# Reshaping a nanobody against a Geminicoccus response regulator

The starting design is a 113-residue nanobody that meets its target, a response regulator from Geminicoccus, mainly through CDR1 and CDR2.

Starting design: QVQLVESGGGLVQPGRSLRLSCAASGYVSPFASRAWYRQAPGKQRELVASIENIFRIDYADSVKGRFTISRDNGKNTVYLQMNSLKPEDTAVYYCNVRRTEYWGQGTQVTVSS

Target: MVILVAEDDGLTALAIEMALRTDGHEVLGPTGLVEEALQLAQSRTPDLALVDLELADGGDGIQIARQLHRRYEIPLLFTSASAERARAHVDVAIGLLRKPYDPQLVPRVIAFLSRLAHGELVAAVPRPLELFDPPRGVAALA

Numbering is sequential along each chain, not an antibody scheme. Binder Phe31 nestles among target Met1, Leu48, Leu113 and Ala117, and binder Ile54 and Phe55 extend this hydrophobic contact. Binder Tyr27 and Ser29 hydrogen-bond to target Asp47, while binder Arg56 and Arg99 form salt bridges with target Asp133 and Glu73, respectively.

All structures and binding outcomes here are computed, not measured. Each variant is built on and compared with the incumbent, the best design so far.

## 1. What does Tyr27Arg/Ser29Asn do?

Prediction: It is expected to hurt. Both positions still reach target Asp47, Arg27 through a salt bridge and Asn29 through a hydrogen bond to its backbone. The contacts do not explain the setback.

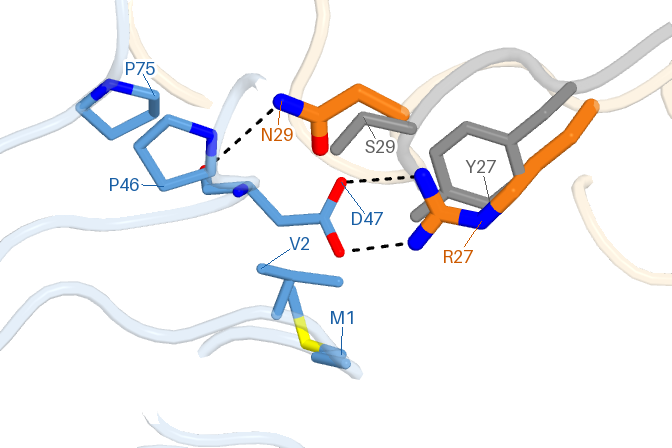
Tyr27Arg/Ser29Asn near target Met1 and Asp47, with old side chains gray, new ones orange and target residues blue. Each close-up shows one of several predicted models, with close polar atoms joined by dashes; some don't hold up in repeat predictions, and the text doesn't count them.

## 2. How does Arg56Asn/Ile57Gln fare?

Prediction: Little change is expected, so the incumbent stays. Position 56 trades its salt bridge with target Asp133 for a hydrogen bond to that residue's backbone, perhaps an even exchange. Position 57 remains disengaged.

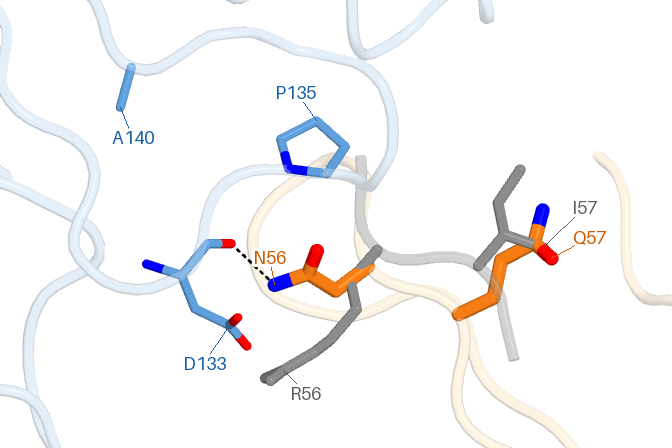
Arg56Asn/Ile57Gln near target Asp133 and Pro135.

## 3. What about Pro30Lys/Asp58Ser?

Prediction: The pair is expected to hurt. Lys30 keeps proline's contact with target Met1 and adds target Ser114 and His118, while position 58 holds no contact. Losing proline's rigidity may outweigh the extra reach.

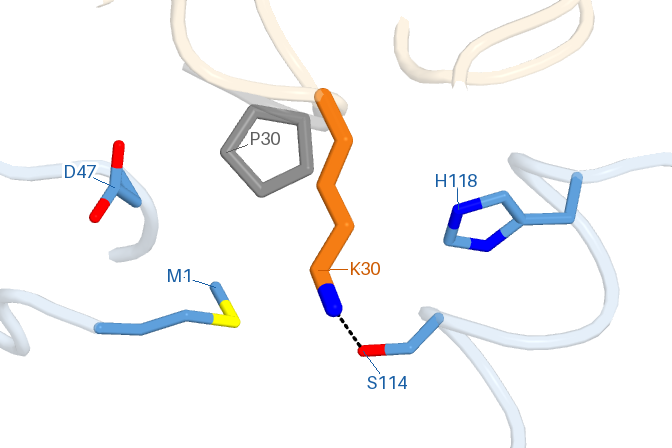
Pro30Lys beside target Met1, Ser114 and His118.

## 4. What follows from Tyr27Phe/Phe31Trp/Ile57Ser?

Prediction: This variant is expected to hurt badly, and it cannot be reliably placed on the target. Phe27 lacks the hydroxyl that can bond to target Asp47, and tryptophan may overfill Phe31's site, but neither cause is isolated.

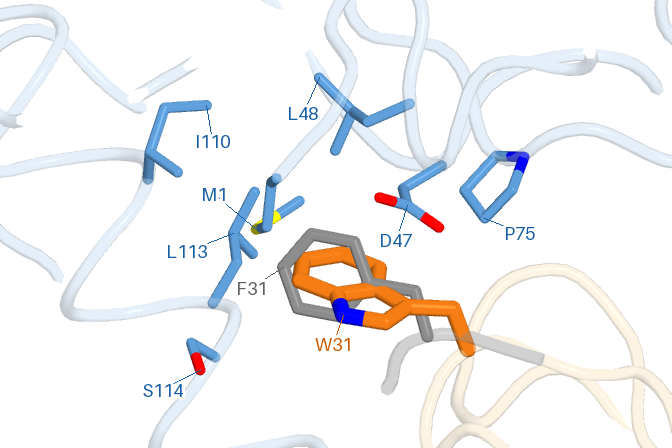
Phe31Trp among target Met1, Leu48 and Leu113.

## 5. How does Ile54Leu/Ile57Glu compare?

Prediction: These substitutions are expected to hurt. Leu54 retains target Ile94 and Ala117 but loses Pro75 and Leu113, and binder Arg71 loses its hydrogen bond to target Ala117. Glu57 makes no lasting contact, though its charge could share the blame.

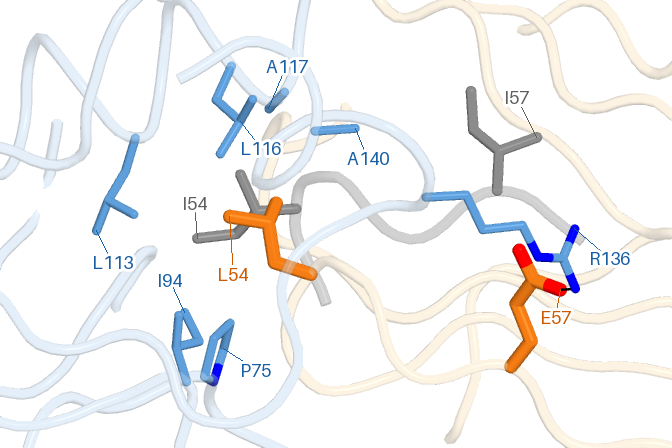
Ile54Leu/Ile57Glu with target Pro75, Ile94, Leu113 and Ala117.

## 6. What does Phe55Tyr/Arg99Ser do?

Prediction: It is expected to help and becomes the incumbent. Tyr55 keeps the ring's contacts with target Leu116, Leu131 and Pro135, adding Pro134 and a hydrogen bond to the target backbone at Asp133. That gain may outweigh the salt bridges lost at binder positions 56 and 99, although Ser99 could itself contribute.

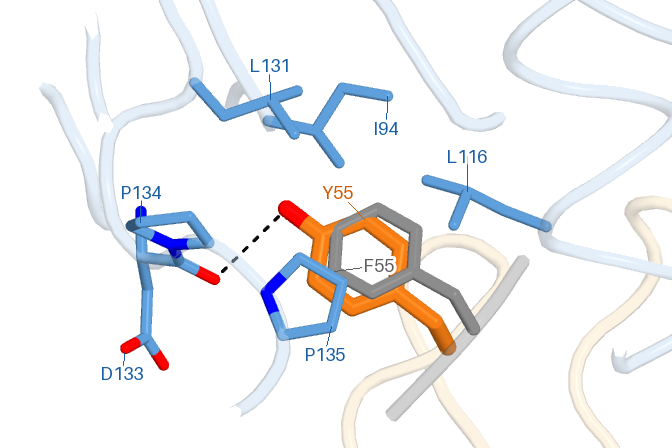
Phe55Tyr beside target Leu116, Asp133 and Pro135.

## 7. What happens with Pro30Tyr/Phe31Leu/Tyr55Asn?

Prediction: The trio is expected to hurt severely, leaving no dependable binding geometry. It removes the rings facing target Leu48 and Leu116, along with the proline against target Met1 and His118, probably sacrificing hydrophobic fit.

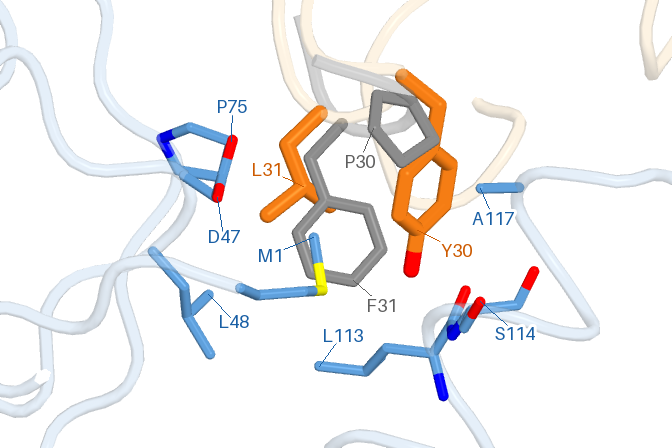
Pro30Tyr/Phe31Leu laid onto the incumbent's pose near target Met1, Leu48 and Leu113.

## 8. How does Tyr55Phe/Arg98Thr fare?

Prediction: This combination is expected to hurt. Phe55 keeps the nonpolar contacts but loses the hydrogen bond to target Asp133, and Thr98 gives up arginine's glancing contact with target Glu73. Binder Arg56 regains its salt bridge, apparently without compensating.

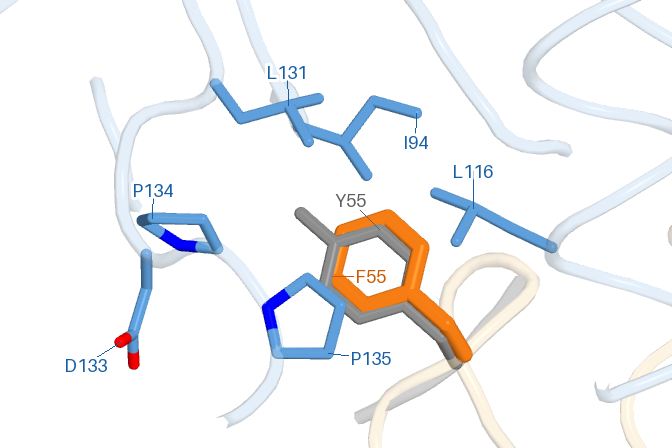
Tyr55Phe beside target Leu116, Asp133 and Pro135.

## 9. What about Glu52Tyr/Asn53Ser?

Prediction: The pair is expected to help and is carried forward. Tyr52, like the glutamate, has no stable contact, and Ser53 only grazes target Ile94, where asparagine rested. The benefit may be indirect: binder Arg56 now hydrogen-bonds to the target backbone at Val90 and Ala93, although binder Tyr27 and Tyr55 lose their hydrogen bonds.

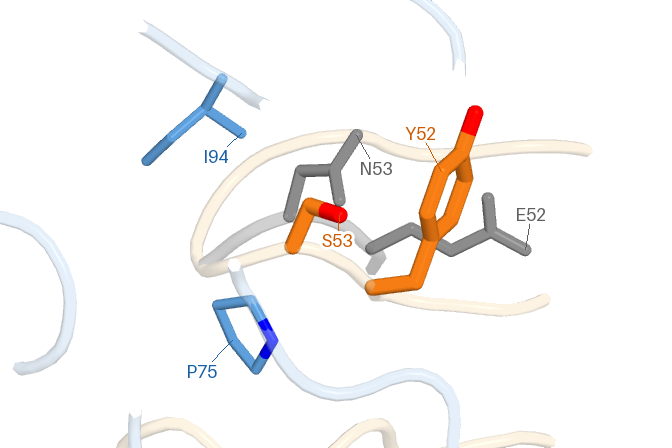
Glu52Tyr/Asn53Ser near target Pro75 and Ile94.

## 10. What follows from Ile54Leu/Asp58Asn/Glu101Gln?

Prediction: Together they are expected to help, making a new incumbent. Leu54 adds target Ile94 to isoleucine's contacts with Pro75, Leu113 and Ala117. Binder Tyr52 now meets target Glu73, with which binder Ser53 forms a backbone-to-backbone hydrogen bond. Asn58 and Gln101 remove negative charges without steadily touching the target. Given variant 5, leucine's value may depend on its neighbours.

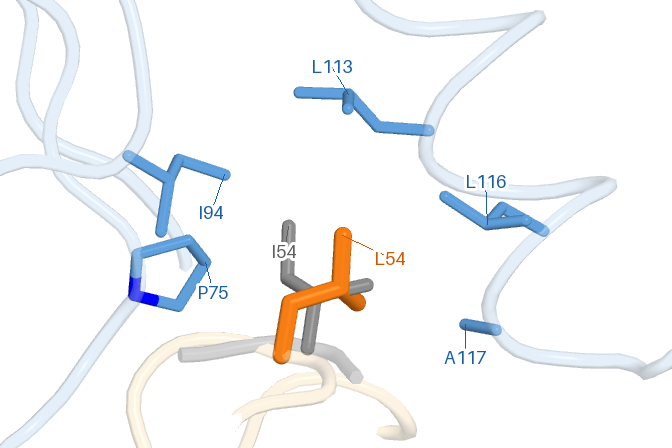
Ile54Leu among target Pro75, Ile94, Leu113 and Ala117.

## 11. How does Ile57Thr/Asn58Asp/Ser99Lys compare?

Prediction: It is expected neither to help nor to hurt, and is not kept. Where serine only brushed the surface, Lys99 touches target Glu73 and bonds to the target backbone at Arg70. Binder Arg98 shifts its salt bridge from target Glu73 to Asp47, and binder Ser33 loses its bond to Glu73, so gains and losses may cancel. Positions 57 and 58 stay disengaged.

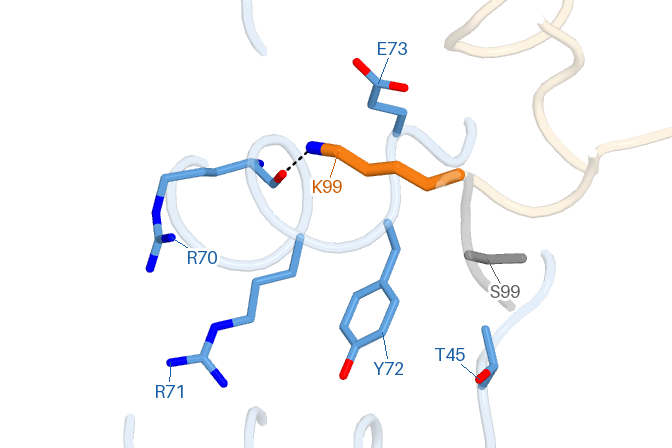
Ser99Lys near target Arg70 and Glu73.

## 12. What does Ser53Asp/Tyr55Phe do?

Prediction: It is expected to hurt greatly. Asp53 hydrogen-bonds to target His69 but abandons the backbone pairing with target Glu73, whose charge may repel it. Phe55 loses tyrosine's hold on target Ile94 and Asp133.

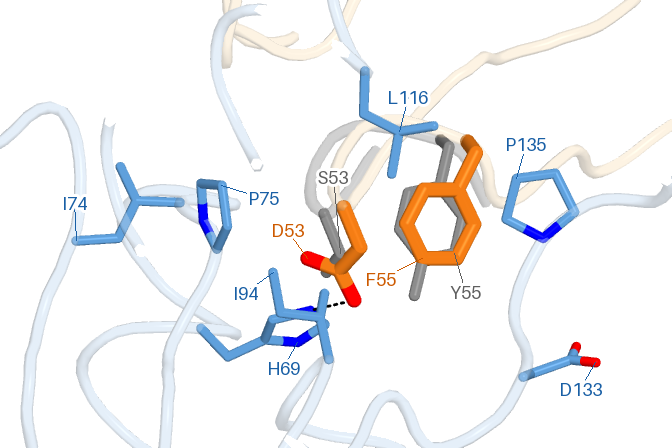
Ser53Asp/Tyr55Phe with target His69, Ile94 and Asp133.

## 13. What happens with Ser53Gly/Leu54Ile?

Prediction: These substitutions are expected to hurt substantially. Gly53 loses the backbone bond to target Glu73, while Ile54 leaves target Pro75 and Ile94 and picks up Leu116. Glycine can make the same backbone bond as serine, so its flexibility may be unsettling the loop.

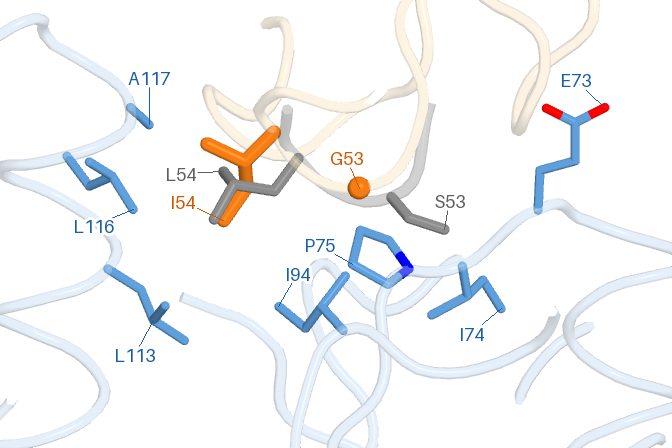
Ser53Gly/Leu54Ile near target Glu73, Pro75 and Ile94.

## 14. How does Leu54Asn/Tyr55Asn fare?

Prediction: This variant is expected to hurt severely, and no trustworthy complex emerges. Small polar amides are probably poor replacements for the leucine and aromatic ring that cover target Pro75, Ile94, Leu113 and Leu116.

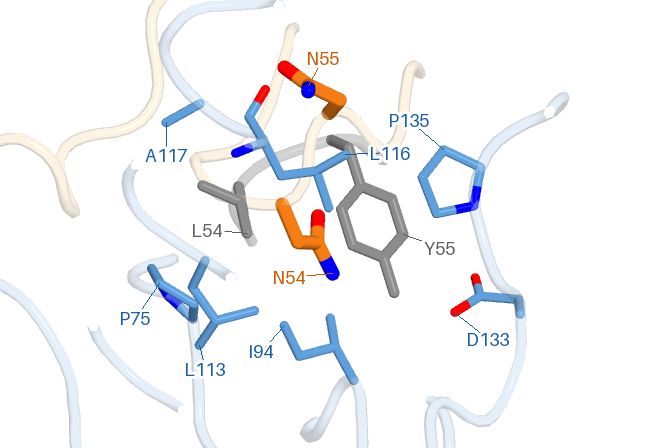
Leu54Asn/Tyr55Asn laid onto the incumbent's pose near target Ile94, Leu113 and Leu116.

## 15. What about Ser53Asn/Ser99Arg?

Prediction: Restoring these starting residues is expected to hurt. Arg99 recovers its salt bridge with target Glu73, but Asn53 rests against target Ile94 without the backbone bond to Glu73. Binder Tyr55 also loses its hydrogen bond to target Asp133, suggesting that CDR2's seating matters more than the added charge pair.

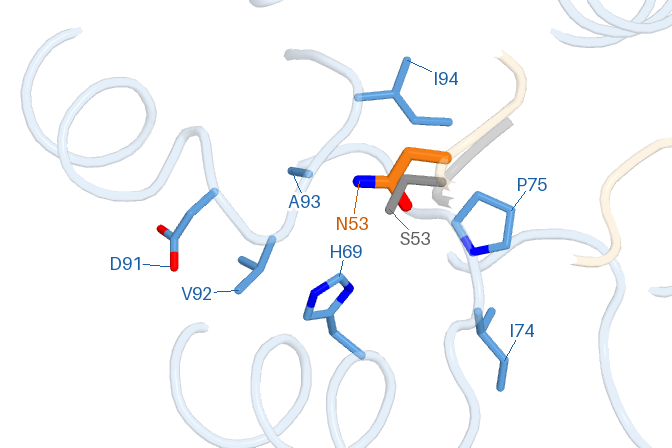
Ser53Asn near target His69, Pro75 and Ile94.

## 16. What follows from Tyr52Phe/Arg98Leu?

Prediction: The pair is expected to hurt badly. Phe52 loses tyrosine's contacts with target His69 and Glu73. Leu98 still touches target Glu73 but forfeits the salt bridge and the bond to target Arg70's backbone. This patch seems to prefer polar partners, though the two effects cannot be separated.

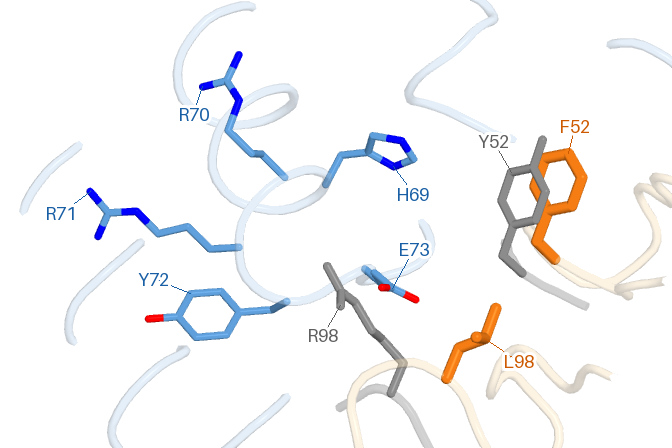
Tyr52Phe/Arg98Leu beside target His69, Arg70 and Glu73.

## 17. How does Phe31Ser/Leu54Ile compare?

Prediction: It is expected to hurt greatly, with the binder's placement left uncertain. Serine is too small to fill phenylalanine's space among target Met1, Leu48 and Pro75. That is the likelier cause, since other designs with Ile54 do dock.

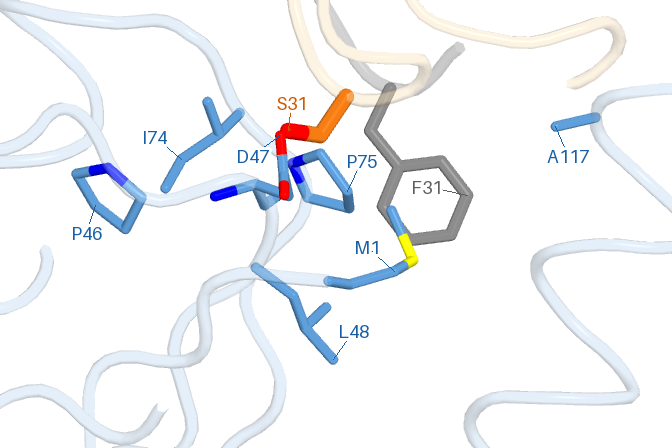
Phe31Ser laid onto the incumbent's pose near target Met1, Leu48 and Pro75.

## 18. What does Ser33Val/Tyr55Arg do?

Prediction: This combination is expected to hurt severely and yields no reliable docked structure. Valine lacks serine's hydroxyl for bonding to target Glu73, and arginine puts a charge where tyrosine covered target Ile94 and Leu116. Either could be responsible.

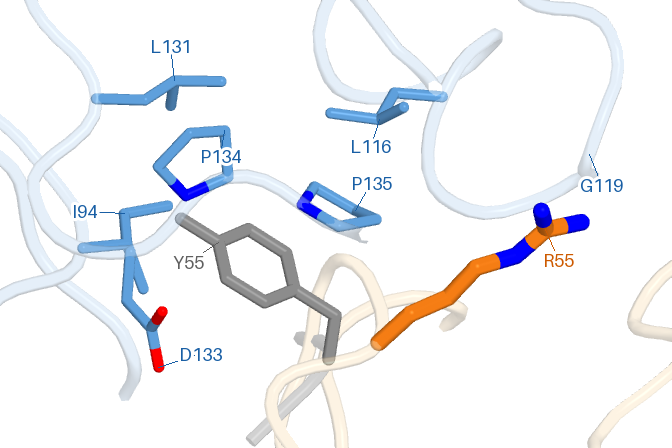
Tyr55Arg near target Ile94, Leu116 and Asp133.

## Which design comes out ahead?

Variant 10 is predicted to bind far better than the start, with a confidently modelled interface. It carries Glu52Tyr/Asn53Ser/Ile54Leu/Phe55Tyr/Asp58Asn/Arg99Ser/Glu101Gln.

Final design: QVQLVESGGGLVQPGRSLRLSCAASGYVSPFASRAWYRQAPGKQRELVASIYSLYRINYADSVKGRFTISRDNGKNTVYLQMNSLKPEDTAVYYCNVRSTQYWGQGTQVTVSS

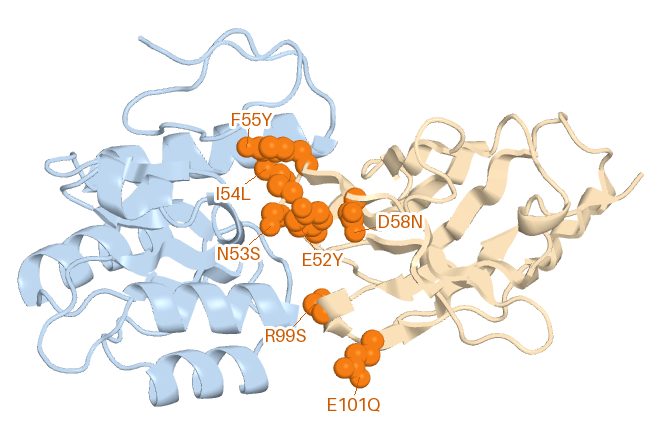
The final complex, with the target pale blue, the binder pale orange and side chains that differ from the start as orange spheres.

## What does this target want from a binder?

The predictions favor a hydrophobic centre, although every variant combines substitutions, so individual roles are inferred. Binder Phe31 fits among target Met1, Leu48 and Leu113, and binder Leu54 covers target Pro75, Ile94 and Ala117. Binder Tyr55 offers a ring to target Leu116 and Pro135 and a hydrogen bond to target Asp133.

Around that centre, they favor polar partners. Binder Ser33, Tyr52, Arg98 and the backbone of Ser53 converge on target Glu73, binder Ser29 bonds to target Asp47, and binder Arg56 reaches target Asp133 and the backbone at Val90 and Ala93. Binder positions 57, 58 and 99 appear more tolerant.

The predictions argue against resizing binder Phe31, putting small polar residues at 54 and 55, removing the hydroxyls at 52 and 55, or replacing Pro30, Ser53 or Arg98. An added salt bridge is no guarantee of better predicted binding.